# Designing a minibinder for an ATP-grasp domain

The target was the ATP-grasp domain of *Escherichia coli* ribosomal protein bS6–L-glutamate ligase.

Target sequence: MQLLARQGIDLPVTGIAHSPDDTSDLIDMVGGAPLVVKLVEGTQGIGVVLAETRQAAESVIDAFRGLNAHILVQEYIKEAQGCDIRCLVVGDEVVAAIERRAKEGDFRSNLHRGGAASVASITPQEREIAIKAARTMALDVAGVDILRANRGPLVMEVNASPGLEGIEKTTGIDIAGKMIRWIE

Starting binder: SRLRRLIRRFRRKFPGPRVQRFLRRQTAFFLRRLRENGDGDEELEERFIDFLEYIEEKLEEFRR

A model of the two together, with the target as the first chain:
């Protein structure tokens, strides 16, 4: 994600922590609570916690540090309301976009956690930032996850191996066909 | 490894320069992410393998 920031791509503010006593500084760097604490080595969101208050954030960070875990702390974009946009970039084009919404009570919008998906209409700015993110990461095919913040679209994640079947079913677009015609 | 074997097979089946670039680029990103997460992230590797196998299947269908 640092490469994206160097190219002027807007990201949620993120801090990386390891065993030093820097908890207060990390919380301040991301703008305080609410914030997200992530285990660097976590899978399927098991090591992802939304901390609603500074006290909760300190408690979670201290607990993970007690496990000698590598963690990161990330700004929580509350105005996105548990919704993100997955853009599927092939070459120089966003070939499909879906809006994913977390189920009630879950801040993660991942479909595997019971979220819902629908076809998304994206702005020119969102289209441009998705394509730029894929190019910056040197990917011919990328899933780019965008959060809609008050300050504009933020790139949350770039994936080299996006799942295609779900987004094809949601949008009705033959994404695999588009990829093959571009790759061929 | 399973991944290396898959990549070699994929390159042999589809020698076109854009397919070769696609494989090189996606693999480079995967290897970078693997180093960031620590060696042996089996979930990340399985997702990448599944993705490549899906594309391989679609490329074979397109040729028929």
């Amino acid at each position: 994600m640092q490469l994206l920031a160097r190219q002027g791509i807007d990201l949620p503010v993120t801090g990386i922590a390891h065993s030093p006593d820097d908890t207060s500084d990390l919380i301040d760097m991301v703008g305080g609570a609410p914030l997200v604490v992530k285990l660097v080595e976590g899978t399927q969101g098991i090591g992802v916690v939304l901390a609603e208050t500074r006290q909760a954030a300190e408690s979670v960070i201290d607990a993970f540090r007690g496990l000698n875990a590598h963690i990161l702390v990330q700004e929580y974009i509350k105005e996105a309301q548990g919704c993100d946009i997955r853009c599927l970039v092939v070459g120089d084009e966003v070939v499909a976009a879906i809006e994913r919404r977390a189920k009630e009570g879950d801040f993660r919008s991942n479909l595997h956690r019971g979220g819902a998906a629908s076809v998304a209409s994206i702005t020119p700015q969102e289209r441009e930032i998705a394509i730029k993110a894929a190019r910056t990461m040197a990917l011919d095919v990328a899933g780019v996850d965008i959060l809609r913040a008050n300050r504009g679209p933020l790139v949350m994640e770039v994936n080299a191996s996006p799942g295609l079947e779900g987004i094809e079913k949601t949008t009705g677009i033959d994404i695999a066909g588009k990829m093959i015609r571009w790759i061929e | 490894s399973r991944l290396r074997r898959l990549i070699r097979r994929f390159r042999r089946k589809f020698p076109g320069p854009r397919v070769q670039r696609f494989l090189r680029r996606q693999t480079a990103f995967f290897l970078r992410r693997l180093r960031e997460n620590g060696d042996g992230d089996e979930e990340l590797e399985e997702r990448f393998i599944d993705f490549l196998e899906y594309i391989e299947e679609k490329l074979e269908e397109f040729r028929r």

All structures and outcomes here were computed by a model, and none was tested in the lab.

## 1. R25→Y + F48→N

On the binder's second helix, R25 rested against target A138 and formed a salt bridge with target D140. On its third, F48 grazed target S161.

Replacing both brought a predicted loss, so the starting sequence remained the working design. The candidate could not be placed reliably on the target. Tyrosine lacks arginine's positive charge, a plausible cost beside D140, though either substitution could have been responsible.

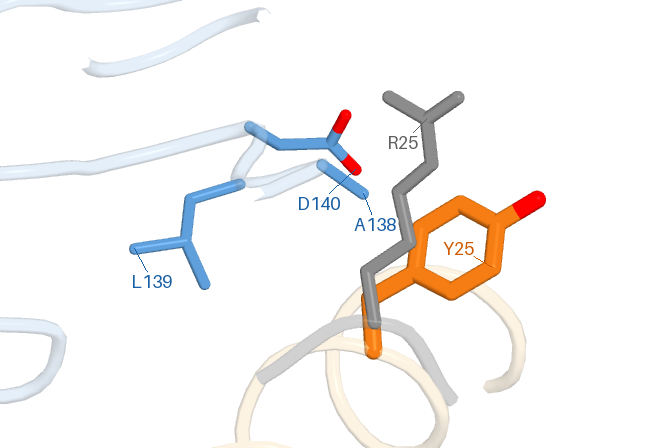
R25→Y near target A138, L139 and D140, with the old side chain gray, the new one orange and target residues blue. Here and below, any dashes link polar atoms that lie close in one sampled model; some don't hold up in repeat predictions, and the text doesn't count them.

## 2. R47→L + I55→Y

Both binder residues made only light contact from helix 3: R47 with target S161, and I55 with target L164 and M179.

The prediction hardly moved, and neither substitution was kept. L47 stayed peripheral. Y55 leaned on target M179 and hydrogen-bonded to its backbone, but contacts lost elsewhere, including binder F22's with target I183, may have offset that.

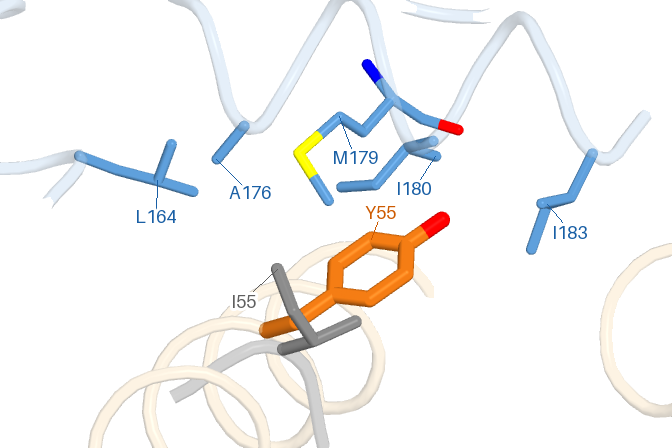
I55→Y among target L164, A176, M179, I180 and I183.

## 3. V19→T + I55→V

Binder V19, on helix 2, lay against target I183, while I55 brushed target L164 and M179.

This candidate was a predicted gain and became the working design. T19 hydrogen-bonded to the backbone of target I183, and V55 settled against target M179. Binder R18 moved its hydrogen bond from the backbone of target W182 to that of E184. Together, the substitutions may have improved the fit along the target's last helix.

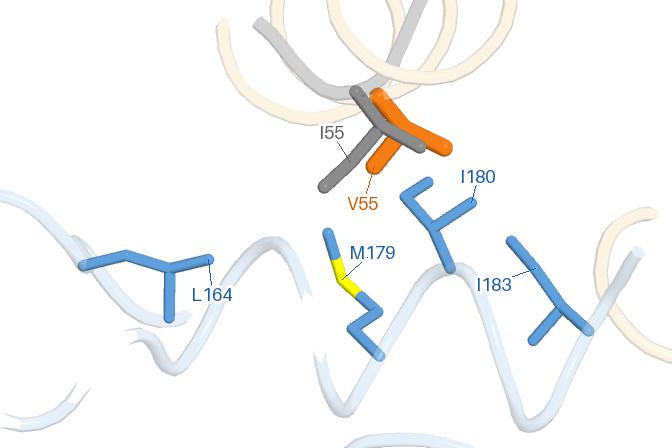
I55→V beside target L164, M179, I180 and I183.

## 4. F22→H + Q26→N

On helix 2, binder F22 touched target D140, V141 and I183, and its backbone hydrogen-bonded to D140. Binder Q26 bonded to the backbone of target D140, V141 and A160.

A large predicted loss followed, and the candidate was dropped. Its placement was too uncertain to reveal new contacts. Histidine offers less nonpolar surface than phenylalanine, and asparagine has less reach than glutamine, so both could have hurt.

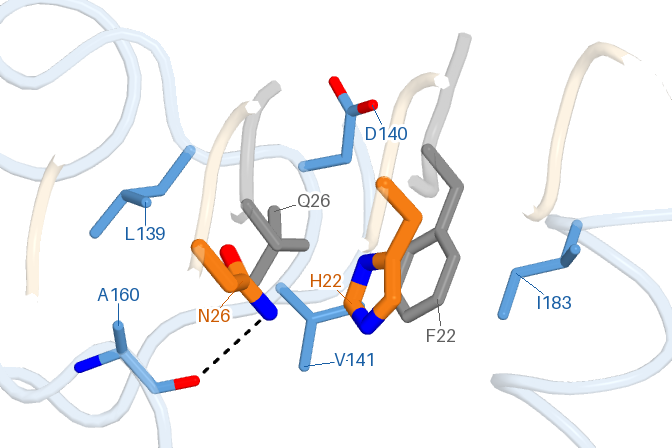
F22→H + Q26→N with target L139, D140, V141, A160 and I183.

## 5. R47→E

Binder R47 only skimmed target S161.

Reversing its charge left the prediction essentially level, and the working design stood. E47 sat loosely beside target N159 and S161, suggesting that charge mattered little at this edge of the interface.

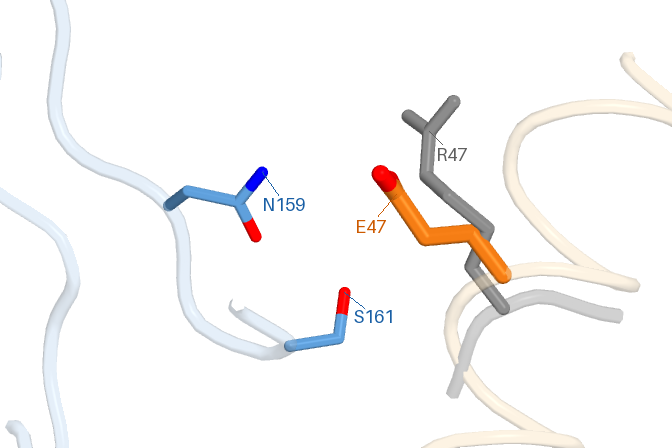
R47→E next to target N159 and S161.

## 6. T19→W

Binder T19 was hydrogen-bonded to the backbone of target I183.

Tryptophan delivered a predicted gain and was carried forward. W19 spread across target I180, I183 and E184 and hydrogen-bonded to E184. Its broad indole ring probably suited the site because it can cover nonpolar side chains while still donating a hydrogen bond.

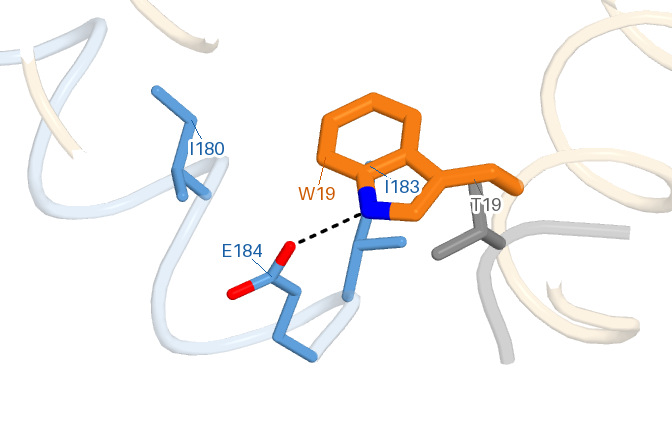
T19→W alongside target I180, I183 and E184.

## 7. R18→M + F51→L

Binder R18, on helix 2, touched target I183 and bonded to the backbone of E184. On helix 3, F51 nestled among target V141, S161, P162 and L164.

The pair was discarded after a large predicted loss. M18 retained the I183 contact without the hydrogen bond, and L51 no longer reached V141 or P162. An underfilled hydrophobic patch, the missing bond, or both could explain the result.

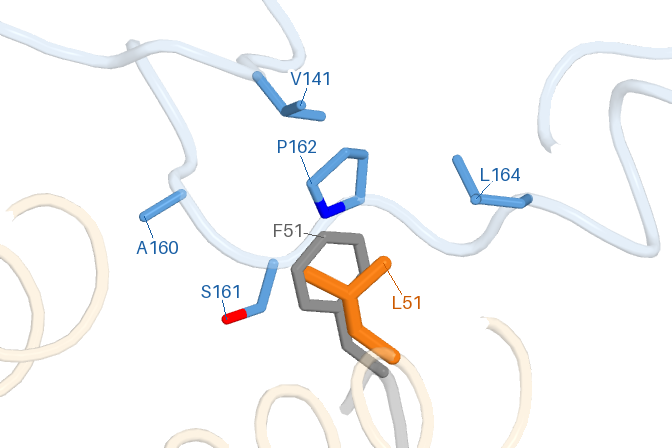
F51→L amid target V141, A160, S161, P162 and L164.

## 8. R32→I + R33→Y

Farther along helix 2, binder R32 grazed target M137. R33 formed a salt bridge with target E157 and bonded to the backbone of V158.

The outcome was a predicted loss, leaving the working design unchanged. I32 found no lasting contact, and Y33 hydrogen-bonded to E157. Trading a charge pair for a neutral bond and giving up V158 may have contributed.

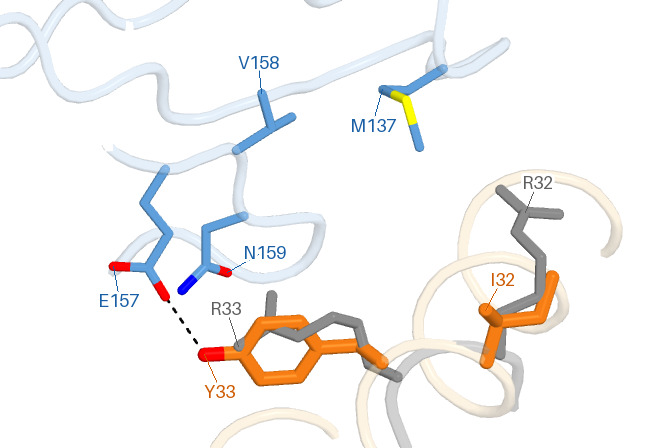
R32→I + R33→Y near target M137, E157, V158 and N159.

## 9. R18→K

Binder R18 lay against target I183 and hydrogen-bonded to the backbone of E184.

Lysine gave a slight predicted loss, so arginine stayed. K18 preserved the charge and both interactions, and also packed against E184. The contacts did not explain the dip.

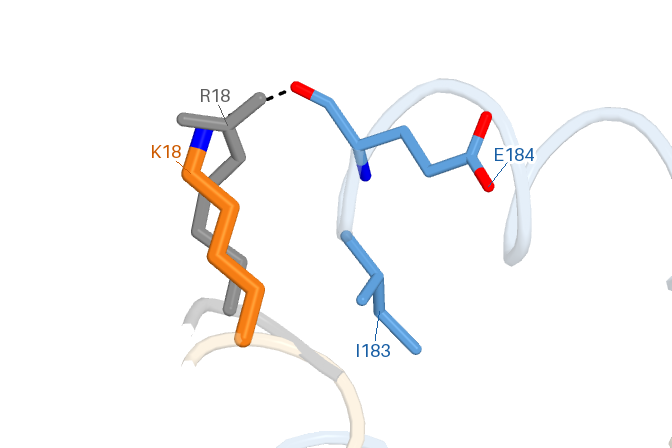
R18→K beside target I183 and E184.

## 10. R33→K + R47→E

Binder R33 engaged target E157 and the backbone of V158, while R47 lightly touched target S161.

A slight predicted gain put both substitutions into the working design. K33 preserved the salt bridge and backbone bond, and E47 now hydrogen-bonded to S161. That bond may have helped, but R47→E alone had been neutral in candidate 5, so neither substitution could claim the credit.

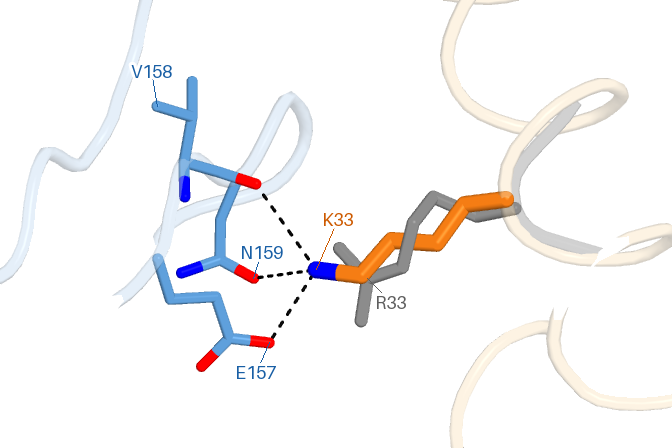
R33→K with target E157, V158 and N159.

## 11. F29→G + G40→N

From helix 2, binder F29 covered target M137, L139, V158, N159 and A160. Binder G40, in a loop, had no stable partner on the target.

The candidate produced a predicted gain, and both substitutions were kept. G29 merely brushed L139 and A160, and N40 stayed unengaged. Elsewhere, binder R32 packed against target M137 and bonded to its backbone, and binder E36 bonded to the backbone of target M1. Some contacts disappeared, including the hydrogen bonds to target V158 and S161. Removing the bulky ring may have let helix 2 settle differently, though the loop substitution could also have mattered.

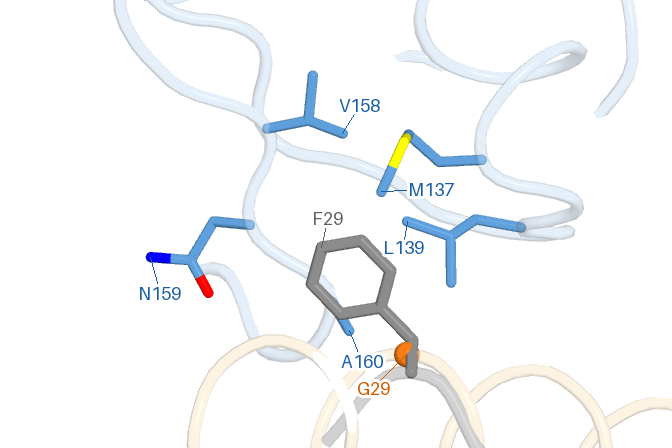
F29→G facing target M137, L139, V158, N159 and A160.

## 12. F22→Y + Q26→I

Binder F22 now rested on target I183, and Q26 still bonded to the backbone of target D140, V141 and A160.

The predicted loss was large, and the candidate was set aside. The binder shifted, with Y22 against target V141, M179 and I183, and I26 against target A160. Binder R21 lost its salt bridge to target D140. Isoleucine's side chain cannot hydrogen-bond, so the pair may have removed an anchor for helix 2.

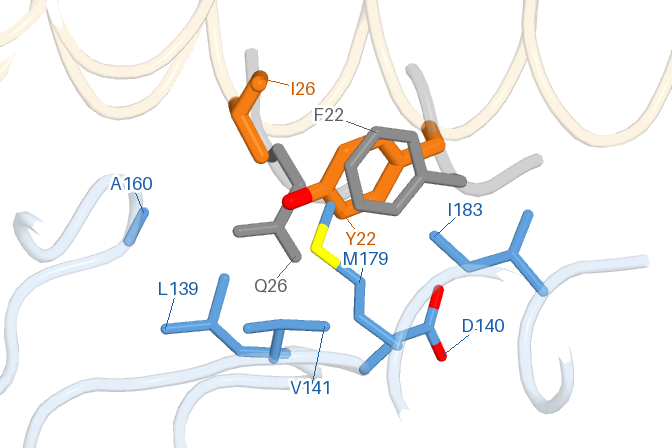
F22→Y + Q26→I among target L139, D140, V141, A160, M179 and I183.

## 13. F30→V + D41→S

Binder F30, on helix 2, just reached target A160. The binder's loop residue D41 made no consistent target contact.

With no clear predicted gain or loss, the working design stayed. V30 grazed target A160 and S161, and S41 remained free, suggesting that neither position contributed much to the interface.

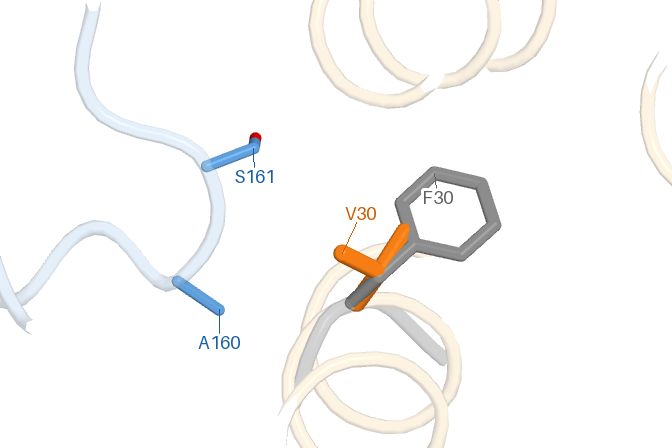
F30→V near target A160 and S161.

## 14. Q26→I + F62→Y

Binder Q26 held the target backbone at D140, V141 and A160, while F62, late in helix 3, leaned on target I180 and R181.

This combination suffered a large predicted loss and was not kept. I26 only skimmed target L139 and A160. Y62 touched target G177 and I180 and hydrogen-bonded to D174 and the G177 backbone. As in candidate 12, binder R25 let go of target A138. The shared Q26→I was the likelier culprit, although it was not tested alone.

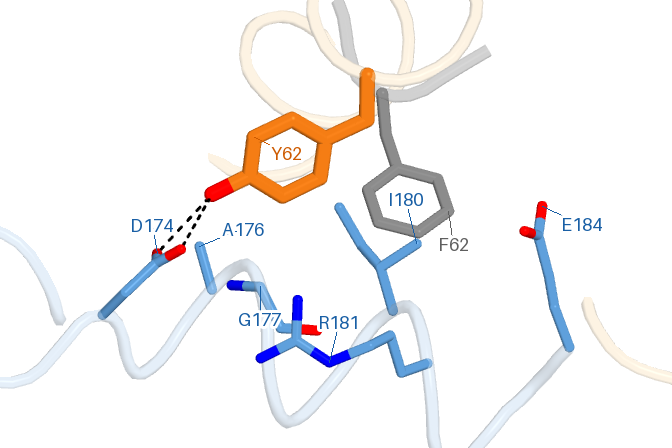
F62→Y with target D174, A176, G177, I180, R181 and E184.

## 15. F62→A

The ring of binder F62 lay against target I180 and R181.

Trimming it to alanine made no appreciable difference to the prediction, and F62 was retained. A62 had no steady contact, while binder G38 and N40 gained contacts with target V40 and Q44, respectively. Either the ring was dispensable or those loop contacts compensated.

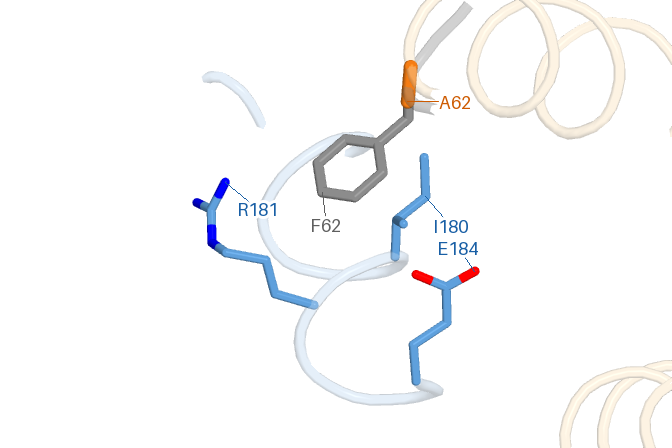
F62→A beside target I180, R181 and E184.

## 16. W19→V + G29→F

Binder W19 covered target I180, I183 and E184, while G29 made faint contact with target L139 and A160.

Restoring both starting residues caused a large predicted loss, so W19 and G29 stayed. V19 reached only I183. F29 recovered its broad footprint, but binder R32 lost its hold on target M137. This agreed with candidates 6 and 11, without showing how much each reversal cost.

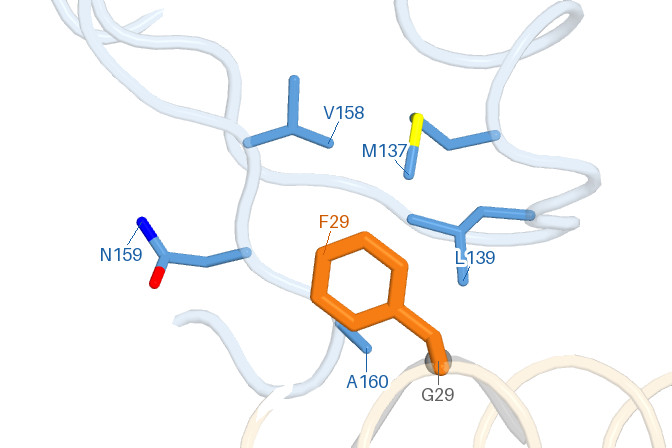
G29→F facing target M137, L139, V158, N159 and A160.

## 17. R25→I + F62→I

Binder R25 formed a salt bridge with target D140, touched A138 and bonded to its backbone. Binder F62 contacted target I180 and R181.

The result was a predicted loss, and the working design held. I25 lay against target L139 and D140 without those polar bonds, and I62 kept only I180. Since alanine had been tolerated at position 62, losing the arginine was the more plausible cause.

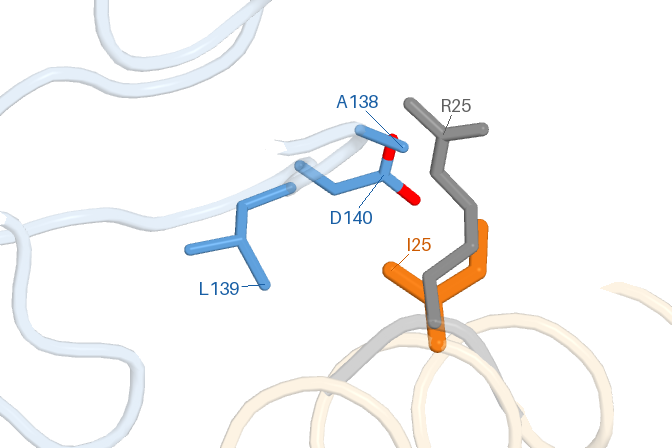
R25→I near target A138, L139 and D140.

## The final design and what the predictions favor

Candidate 11 was the best design, a large predicted gain over the start with a confidently modelled interface. It carried V19→W + F29→G + R33→K + G40→N + R47→E + I55→V.

Final binder: SRLRRLIRRFRRKFPGPRWQRFLRRQTAGFLRKLRENGDNDEELEEEFIDFLEYVEEKLEEFRR

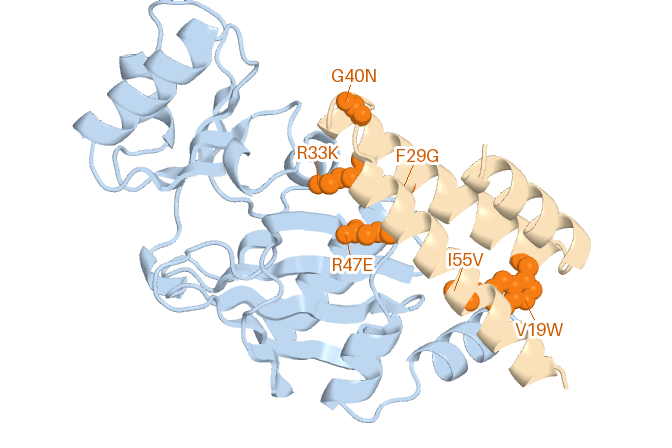
The final complex, with the target pale blue, the binder pale orange and side chains that differ from the start as orange spheres.

Along binder helix 2, the predictions favor well-placed polar groups: Q26 to hydrogen-bond with the target backbone, R21 and R25 to pair with target D140, and a positive residue at 33 for target E157. Glycine at binder position 29 is favored over phenylalanine despite touching less, although that comparison always included another substitution.

Against the target's last helix, they favor a broad aromatic at binder position 19, where tryptophan gave the only gain from a lone substitution. Beside it, R18 is slightly preferred to lysine. On helix 3, the favored design places aromatic F51 against target V141, P162 and L164, and compact V55 against target M179. Binder positions 30, 41, 47 and 62 appear more forgiving.

The predictions argue against shortening Q26 or making it nonpolar, removing the charge at binder position 25 or 33, and shrinking W19 or F51. These warnings rest largely on paired substitutions, but they suggest preserving the polar network around target D140 and keeping the neighboring hydrophobic surface covered.